The target is a DUF6250 domain-containing protein from Flavobacteriaceae.

Target sequence: MIHFKNSSRIVLLLVSTFFFISCETSTKVLYADDFDKNLDNWVVEQMEDGFVEINNKQLEISQENGAVVWFKHKLQTPVTIEYNITVVDKGGKHDRVADMNCFWMANDPANSDFFKNSELRGGVFSNYFPLSLYYVGYGGHNNTKTRFRKHFGNGERPLKPEHDIENPKFQIIANTANHIKIVVTENSTQYFCNNNLVYNIEDENLYRSGYFGFRSYKNHLLIDTFNITKP

Starting minibinder: MSEKELLRRARKEQRKKTPIIINKLYQELDEVEAEEYKVAAAKPSGATEARMAELKAKRAEIFSRIQELMKMNKESFALDK

Modelled complex:
């Protein structure tokens, strides 16, 4: 009788071990940038009067006007994009609590080489409207509005009423790291700030590939811990 | 300074001004679109259908002006290459 009980325990243990191993292999880090070396993974499009640099193991963006900093690798769904971002408000020249913005799944319908028009775009916001992409303007209008837009690639960028948020819960918290997570699946995309779901977009014509970029406008940003993962 | 360089500088200065005009037109476009959403949510009638057609025509007109300005800006940039 004792031998049968011991044999049953061994079989159960092996099955449990197999399940744990299978779960461990389901999530993969595709890209990571801890900003400790250089900007070789990034393409900078910026207006004059500012800088985009690595300082203290962070991407630091400080701009009189606009800039966009693109991750140079094209992403494919399913994908998760994560990073920490601080909007600096310490009395600096470009310090302003607003416009913690990004683009994702971006493509240029006019050029298969996405960066061919990098110089033409040059950080000037309206020059990005011909791209197809998803946009979040987090804390726009001096940190009073958070907005989502799908840019259709033809200059159209509609703002649905339900995507125009005037809720203090979805305003920038200055001088602290805000964790951003963007999830793109087959038919949906989600945007989280500090683990709060801000946007859940279901789209039958979801953009399934494209570039990610940070958007700066008249502000001072510190970004770290950039990761791209696949479920 | 040569005539070529003077023209190049003038085109560059205009390319700084054109986005300001485009931004104002996009603000007008957003206002028209917001009215379209309100009309679309209202009870359907002949009046709401007529209003929707008027708003869509206005949006197309504004958008055509935006497209013209963007084309001019792109052509201006190409001349400096």
């Amino acid at each position: 009788m004792i031998h049968f009980k011991n044999s049953s325990r061994i079989v159960l243990l092996l099955v449990s071990t197999f399940f744990f191993i299978s779960c461990e292999t389901s999530t993969k880090v595709l890209y990571a940038d801890d900003f400790d070396k250089n900007l070789d993974n990034w393409v900078v499009e910026q207006m004059e009067d500012g800088f985009v640099e690595i300082n203290n193991k962070q991407l630091e963006i400080s701009q009189e006007n606009g800039a966009v900093v693109w991750f140079k690798h094209k992403l494919q769904t399913p994908v998760t994009i994560e990073y920490n971002i601080t909007v600096v408000d310490k009395g600096g020249k470009h310090d302003r609590v607003a416009d913690m913005n990004c683009f994702w799944m971006a493509n240029d319908p006019a050029n298969s080489d996405f960066f061919k028009n990098s110089e033409l775009r040059g950080g000037v916001f309206s020059n990005y409207f011909p791209l197809s992409l998803y946009y979040v303007g987090y804390g726009g209008h001096n940190n009073t509005k958070t907005r989502f837009r799908k840019h259709f690639g033809n200059g159209e960028r509609p703002l649905k009423p339900e995507h125009d948020i005037e809720n203090p819960k979805f305003q920038i918290i200055a001088n602290t790291a805000n964790h951003i997570k963007i999830v793109v699946t087959e038919n949906s995309t989600q945007y989280f700030c500090n683990n709060n779901l801000v946007y859940n977009i279901e789209d039958e014509n979801l953009y399934r590939s494209g570039y990610f970029g940070f958007r700066s406008y008249k502000n001072h940003l510190l970004i770290d811990t950039f990761n791209i993962t696949k479920p | 300074m040569s005539e070529k360089e003077l023209l190049r500088r003038a085109r560059k200065e205009q390319r700084k001004k054109t986005p300001i005009i485009i931004n104002k037109l996009y603000q007008e476009l957003d206002e028209v679109e917001a009215e379209e959403y309100k009309v679309a949510a209202a009870k359907p009638s002949g009046a709401t259908e007529a209003r929707m057609a008027e708003l869509k025509a206005k949006r197309a007109e504004i958008f055509s002006r935006i497209q013209e300005l963007m084309k001019m800006n792109k052509e201006s940039f190409a001349l400096d290459k």

Every structure and effect on binding described here is a computed estimate, plausible but never measured.

## Mutant 1

D30N + F63H + N73Y alters both binder helices. On helix 1, Asp30 forms a salt bridge with target Arg149; on helix 2, Phe63 lies against target Gly155 and Glu156, and Asn73 grazes target Asn127. The mutant ranks far worse than the starting design, which remains the incumbent. No reliable bound arrangement emerges. Losing both a charge pair and a hydrophobic contact could explain this, but the replacements cannot be judged separately.

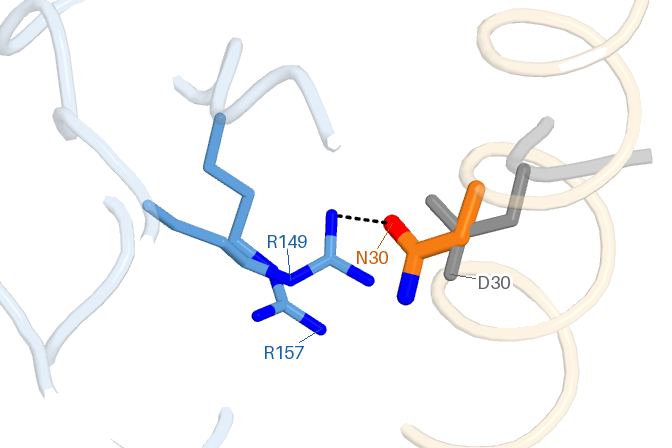
D30N beside target Arg149 and Arg157, with the old side chain gray, the new one orange and target residues blue. Each close-up shows one of several predicted models, with close polar atoms joined by dashes; the discussion ignores those that don't recur across predictions.

## Mutant 2

R65K exchanges basic residues at a helix 2 position that makes no lasting target contact. Predicted binding is essentially unchanged, and the incumbent stays. Lysine also fails to engage the target, which probably explains the indifference.

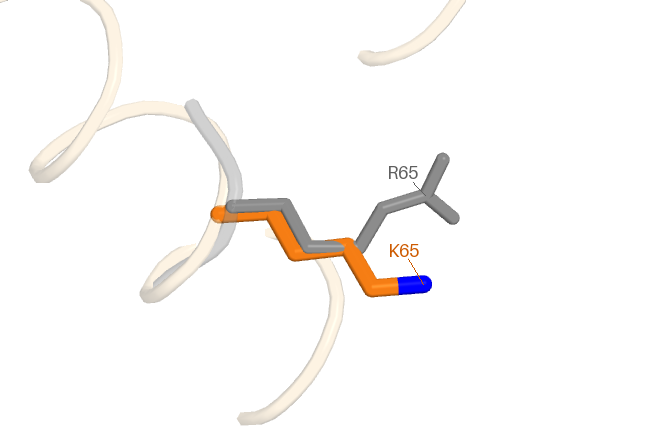
R65K, with no target residue near enough to be drawn.

## Mutant 3

F63L replaces the helix 2 ring that rests on target Gly155 and Glu156. Computed binding goes down sharply. Leucine keeps only the Glu156 contact, and gains elsewhere, including a salt bridge from binder Arg59 to target Glu156, do not compensate. Glycine leaves its backbone exposed, and a flat ring probably covers that surface better than a branched side chain does.

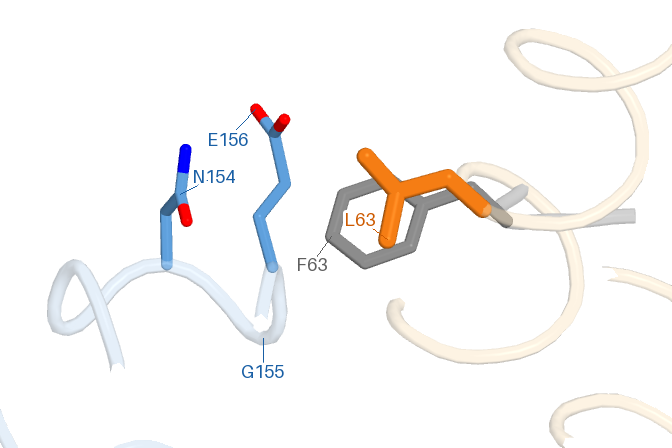
F63L beside target Asn154, Gly155 and Glu156.

## Mutant 4

I22V + D30E + F77W changes Ile22 on helix 1, which brushes target Ser126, along with Asp30, the partner of target Arg149, and Phe77 on helix 2, which leans on target Glu119 and Leu120. This combination scores below the incumbent. Val22 and Trp77 keep their predecessors' contacts, while Glu30 pairs with target Arg157 as well as Arg149. The contacts do not explain the decline.

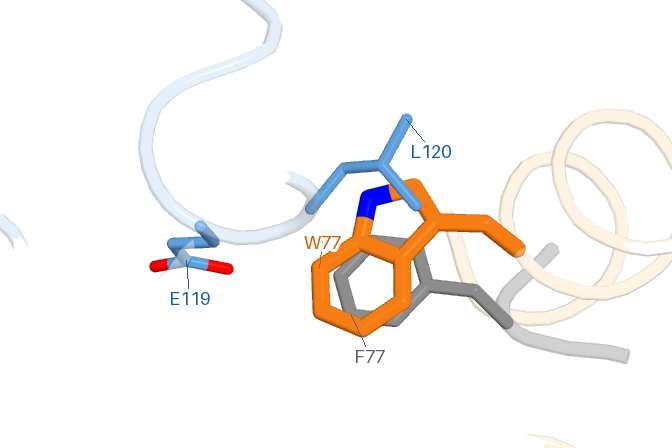
F77W beside target Glu119 and Leu120.

## Mutant 5

P19E replaces a helix 1 proline that sits against target Val124. Predicted binding is improved, and the mutant becomes the incumbent. Glu19 retains that contact and hydrogen-bonds to both the backbone and side chain of target Ser126, while binder Lys12 gains a salt bridge with target Glu48. These polar contacts may help, as may the removal of proline, which lacks the amide hydrogen needed for regular helical bonding.

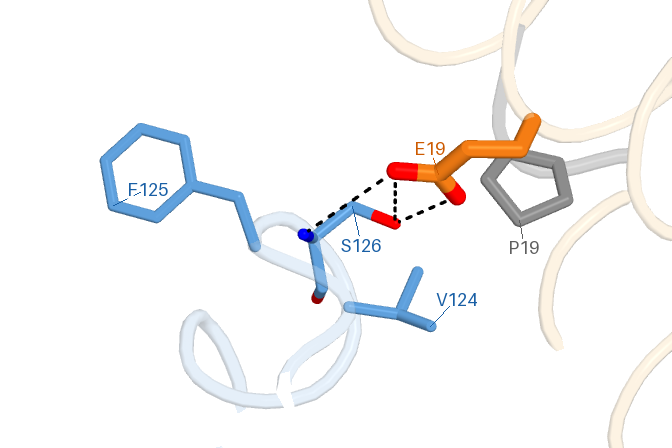
P19E beside target Val124, Phe125 and Ser126.

## Mutant 6

E19Q + E33D + Y37E runs along helix 1. In the incumbent, Glu19 engages target Val124 and Ser126, Glu33 rests on target Pro158 and hydrogen-bonds to the backbone of target Leu159, and Tyr37 covers target Lys160 and Pro161. The mutant ranks far worse and cannot be placed on the target with confidence. Aspartate may be too short to reach the backbone, and glutamate offers no ring to lay against proline, although neither effect is isolated here.

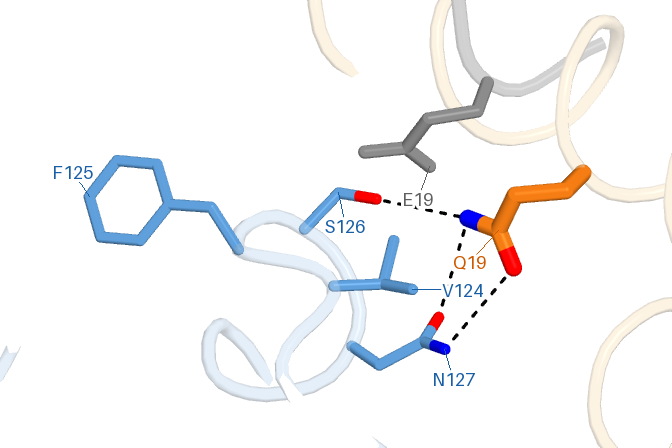
E19Q beside target Val124, Phe125, Ser126 and Asn127.

## Mutant 7

K81Q neutralizes the side chain of the binder's last residue, which lies in a loop and only skims target Glu119. The mutant scores about level with the incumbent and is not adopted. Glutamine makes the same marginal contact, suggesting that the charge contributes little in this design.

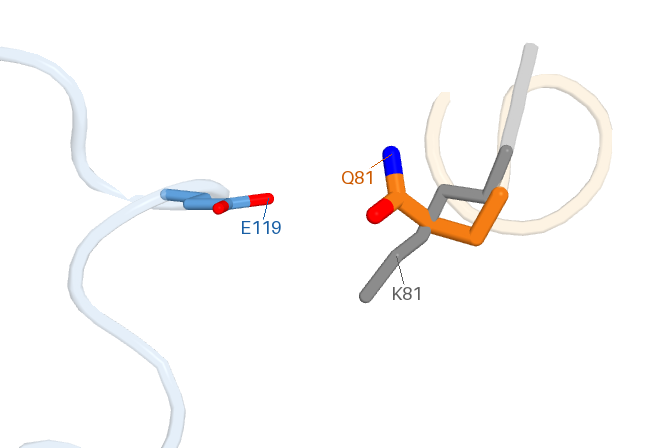
K81Q beside target Glu119.

## Mutant 8

E19F + Q67F + K74R replaces the glutamate bonded to target Ser126 and two helix 2 residues: Gln67, in faint contact with target Asn154, and Lys74, which lies against target Leu120. Predicted binding is greatly reduced. Phe19 settles against target Leu120 and Asn127, Phe67 finds no stable partner, and Arg74 scarcely reaches Leu120. Binder Tyr26 also trades target Arg157 for Ser126. The added bulk may shift how the helices sit, but no single replacement can be blamed.

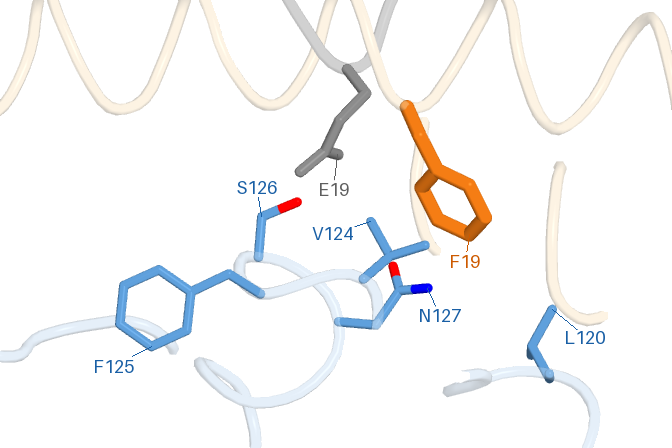
E19F beside target Leu120, Val124, Phe125, Ser126 and Asn127.

## Mutant 9

N23K + D30E + K81R lengthens the acid paired with target Arg149 and changes two peripheral residues, Asn23 on helix 1 near target Ser126 and Lys81 near target Glu119. Computed binding goes down. Glu30 adds a salt bridge to target Arg157 and Arg81 hydrogen-bonds to the backbone of target Lys116, but binder Glu19 exchanges its bonds to target Ser126 for bonding to Asn127, and the binder's Lys12 salt bridge disappears. Lys23, itself without a steady contact, may disturb its neighbors, though the cause is unresolved.

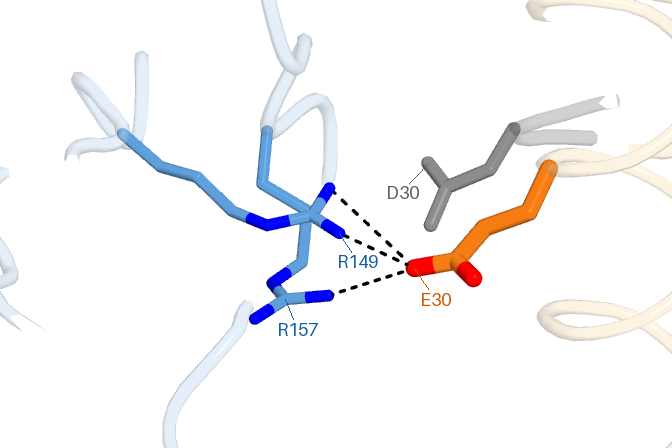
D30E beside target Arg149 and Arg157.

## Mutant 10

E19G + Y26H + F77H alters Glu19, at target Val124 and Ser126, and Phe77, at target Glu119 and Leu120. It also replaces Tyr26 on helix 1, which nestles against target Phe129 and Arg157 and hydrogen-bonds to the backbone of target Gly155. The result ranks worse than the incumbent. His26 preserves the tyrosine's contacts, whereas Gly19 merely grazes Ser126 and His77 loses Glu119. These losses, together with glycine's low helix propensity, are plausible contributors.

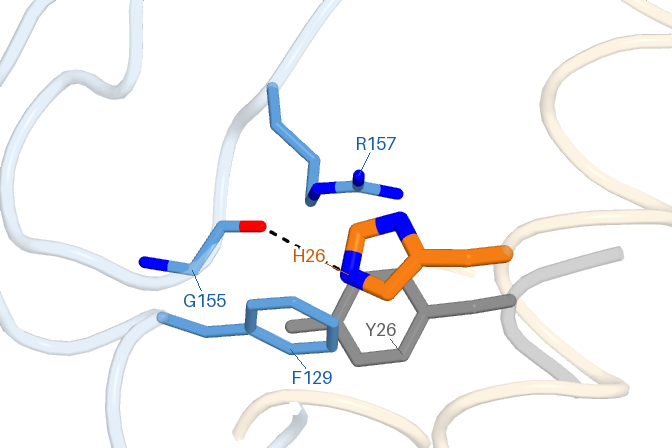
Y26H beside target Phe129, Gly155 and Arg157.

## Mutant 11

Y26F removes only the hydroxyl from the tyrosine that meets target Phe129, Arg157 and the Gly155 backbone. Predicted binding is reduced. The ring still lies on Phe129, but the hydrogen bond and the Arg157 contact are gone. The hydroxyl therefore appears to fasten helix 1 to this target loop in a way that hydrophobic contact alone cannot.

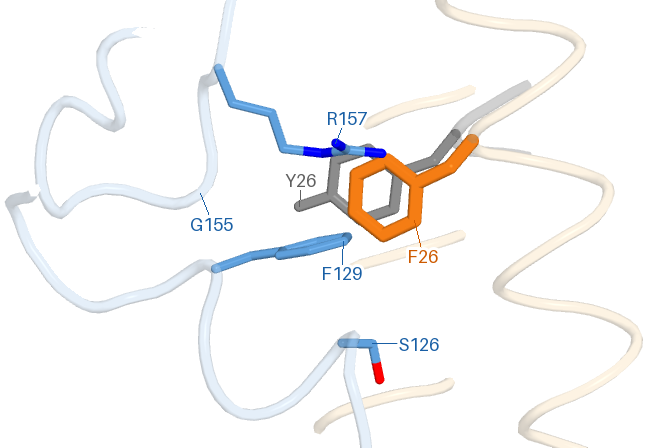
Y26F beside target Ser126, Phe129, Gly155 and Arg157.

## Mutant 12

E3L + R59Y + M70F changes Glu3 on helix 1 and Arg59 on helix 2, neither in sustained contact with the target, and Met70 on helix 2, which touches target Pro130. The mutant scores above the incumbent and succeeds it, carrying all three replacements forward with P19E.

Tyr59 lies against target Glu156 and hydrogen-bonds to it, Phe70 spans target Ser126 and Pro130, and Leu3 remains unengaged. Binder Asp30 now also reaches target Arg157, and binder Phe63 reaches target Asn154. Binder Glu19 switches its hydrogen bonding from target Ser126 to Asn127, and the Lys12 salt bridge is lost; both also happen in mutant 9, so neither is necessarily harmful. The new aromatic rings are the likeliest source of the gain, but their shares are unknown.

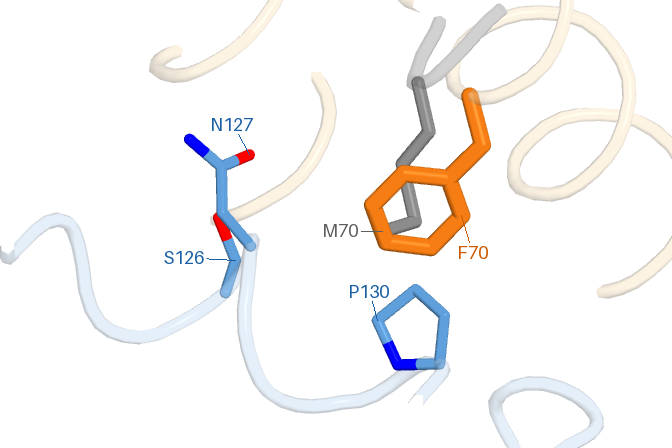
M70F beside target Ser126, Asn127 and Pro130.

## Mutant 13

Y37E, now alone, replaces the helix 1 ring that covers target Lys160 and Pro161. Computed binding goes down steeply, and no dependable complex is predicted. Although glutamate could in principle pair with lysine, this site seems to need a broad surface against the proline ring and the lysine's aliphatic stem. This replacement may also be enough to account for mutant 6.

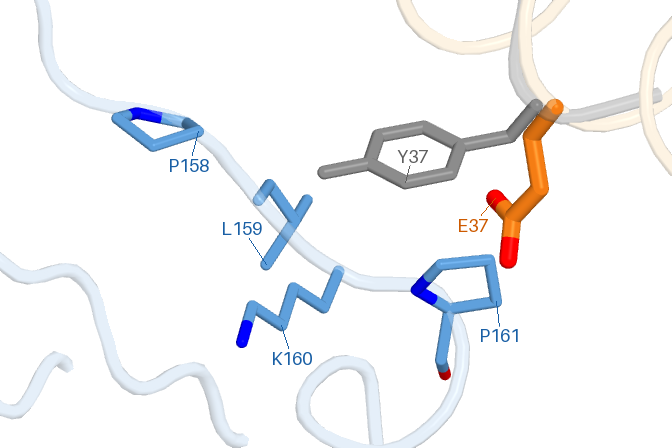
Y37E, laid onto the earlier design's pose, beside target Pro158, Leu159, Lys160 and Pro161.

## Mutant 14

E19T shortens the residue that touches target Val124 and Asn127 and hydrogen-bonds to the latter. The mutant ranks about the same, so Glu19 stays. Threonine only brushes target Val124, Ser126 and Asn127, while binder Asn23 gains a hydrogen bond to target Ser126. That bond may compensate, or much of the benefit of P19E may come from removing proline.

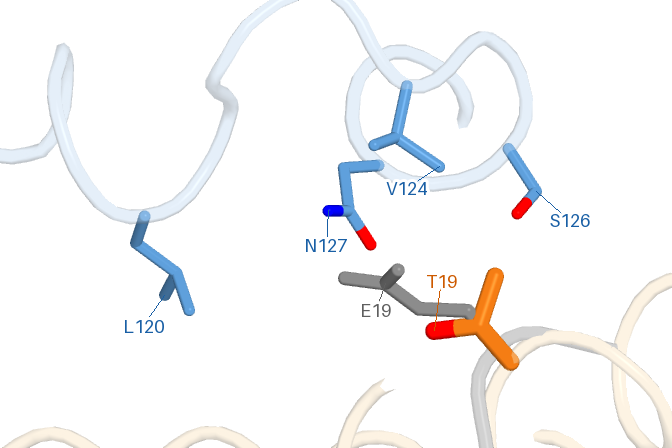
E19T beside target Leu120, Val124, Ser126 and Asn127.

## Mutant 15

D30E adds a methylene to the helix 1 acid that bridges target Arg149 and Arg157. Predicted binding is about unchanged, and Asp30 is retained. Both salt bridges persist, probably because the flexible arginines accommodate either length. This points toward the accompanying replacements as the cause of the declines in mutants 4 and 9, although those arise from earlier incumbents.

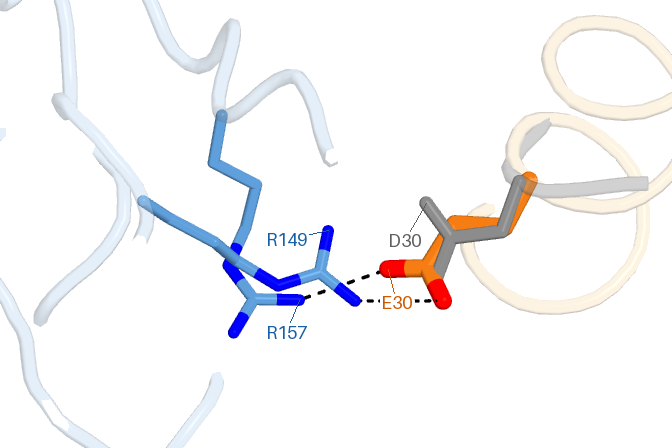
D30E with target Arg149 and Arg157.

## The design and its interface

The best design overall carries E3L + P19E + R59Y + M70F. It ranks better than the start, and its interface is predicted with confidence.

Final sequence: MSLKELLRRARKEQRKKTEIIINKLYQELDEVEAEEYKVAAAKPSGATEARMAELKAKYAEIFSRIQELFKMNKESFALDK

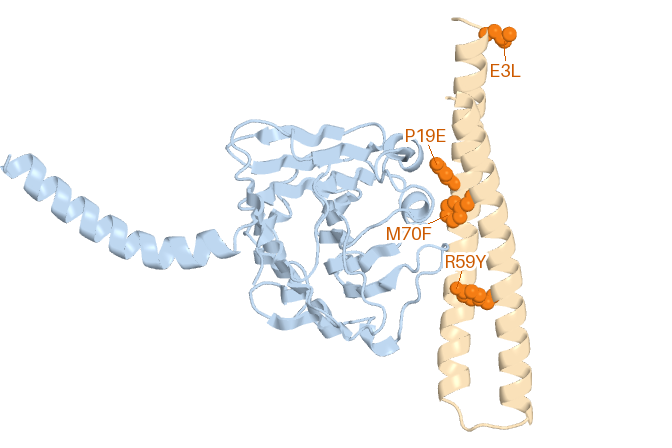
The whole final complex, with the target pale blue, the binder pale orange and side chains that differ from the start as orange spheres.

The predictions favor a binder that lines the target stretch from Asn154 to Pro161 with aromatic side chains. Single replacements give the clearest support to binder Tyr26, whose hydroxyl reaches the target's Gly155 backbone, Tyr37 over target Lys160 and Pro161, and Phe63 across target Gly155 and Glu156. An acid of either length at binder position 30 suits target Arg149 and Arg157.

Evidence from combined replacements is less direct, but it favors binder Tyr59 at target Glu156 and Phe70 at target Ser126 and Pro130. It is also consistent with keeping binder Glu33 at the target's Leu159 backbone and Phe77 on target Glu119 and Leu120. Binder position 19 accepts glutamate or threonine, and positions 65 and 81 tolerate the modest changes tried.

For predicted binding, the choices to avoid in the binder are proline at position 19, loss of the hydroxyl at 26 and, above all, exchanging the ring at 37 for glutamate or the ring at 63 for leucine.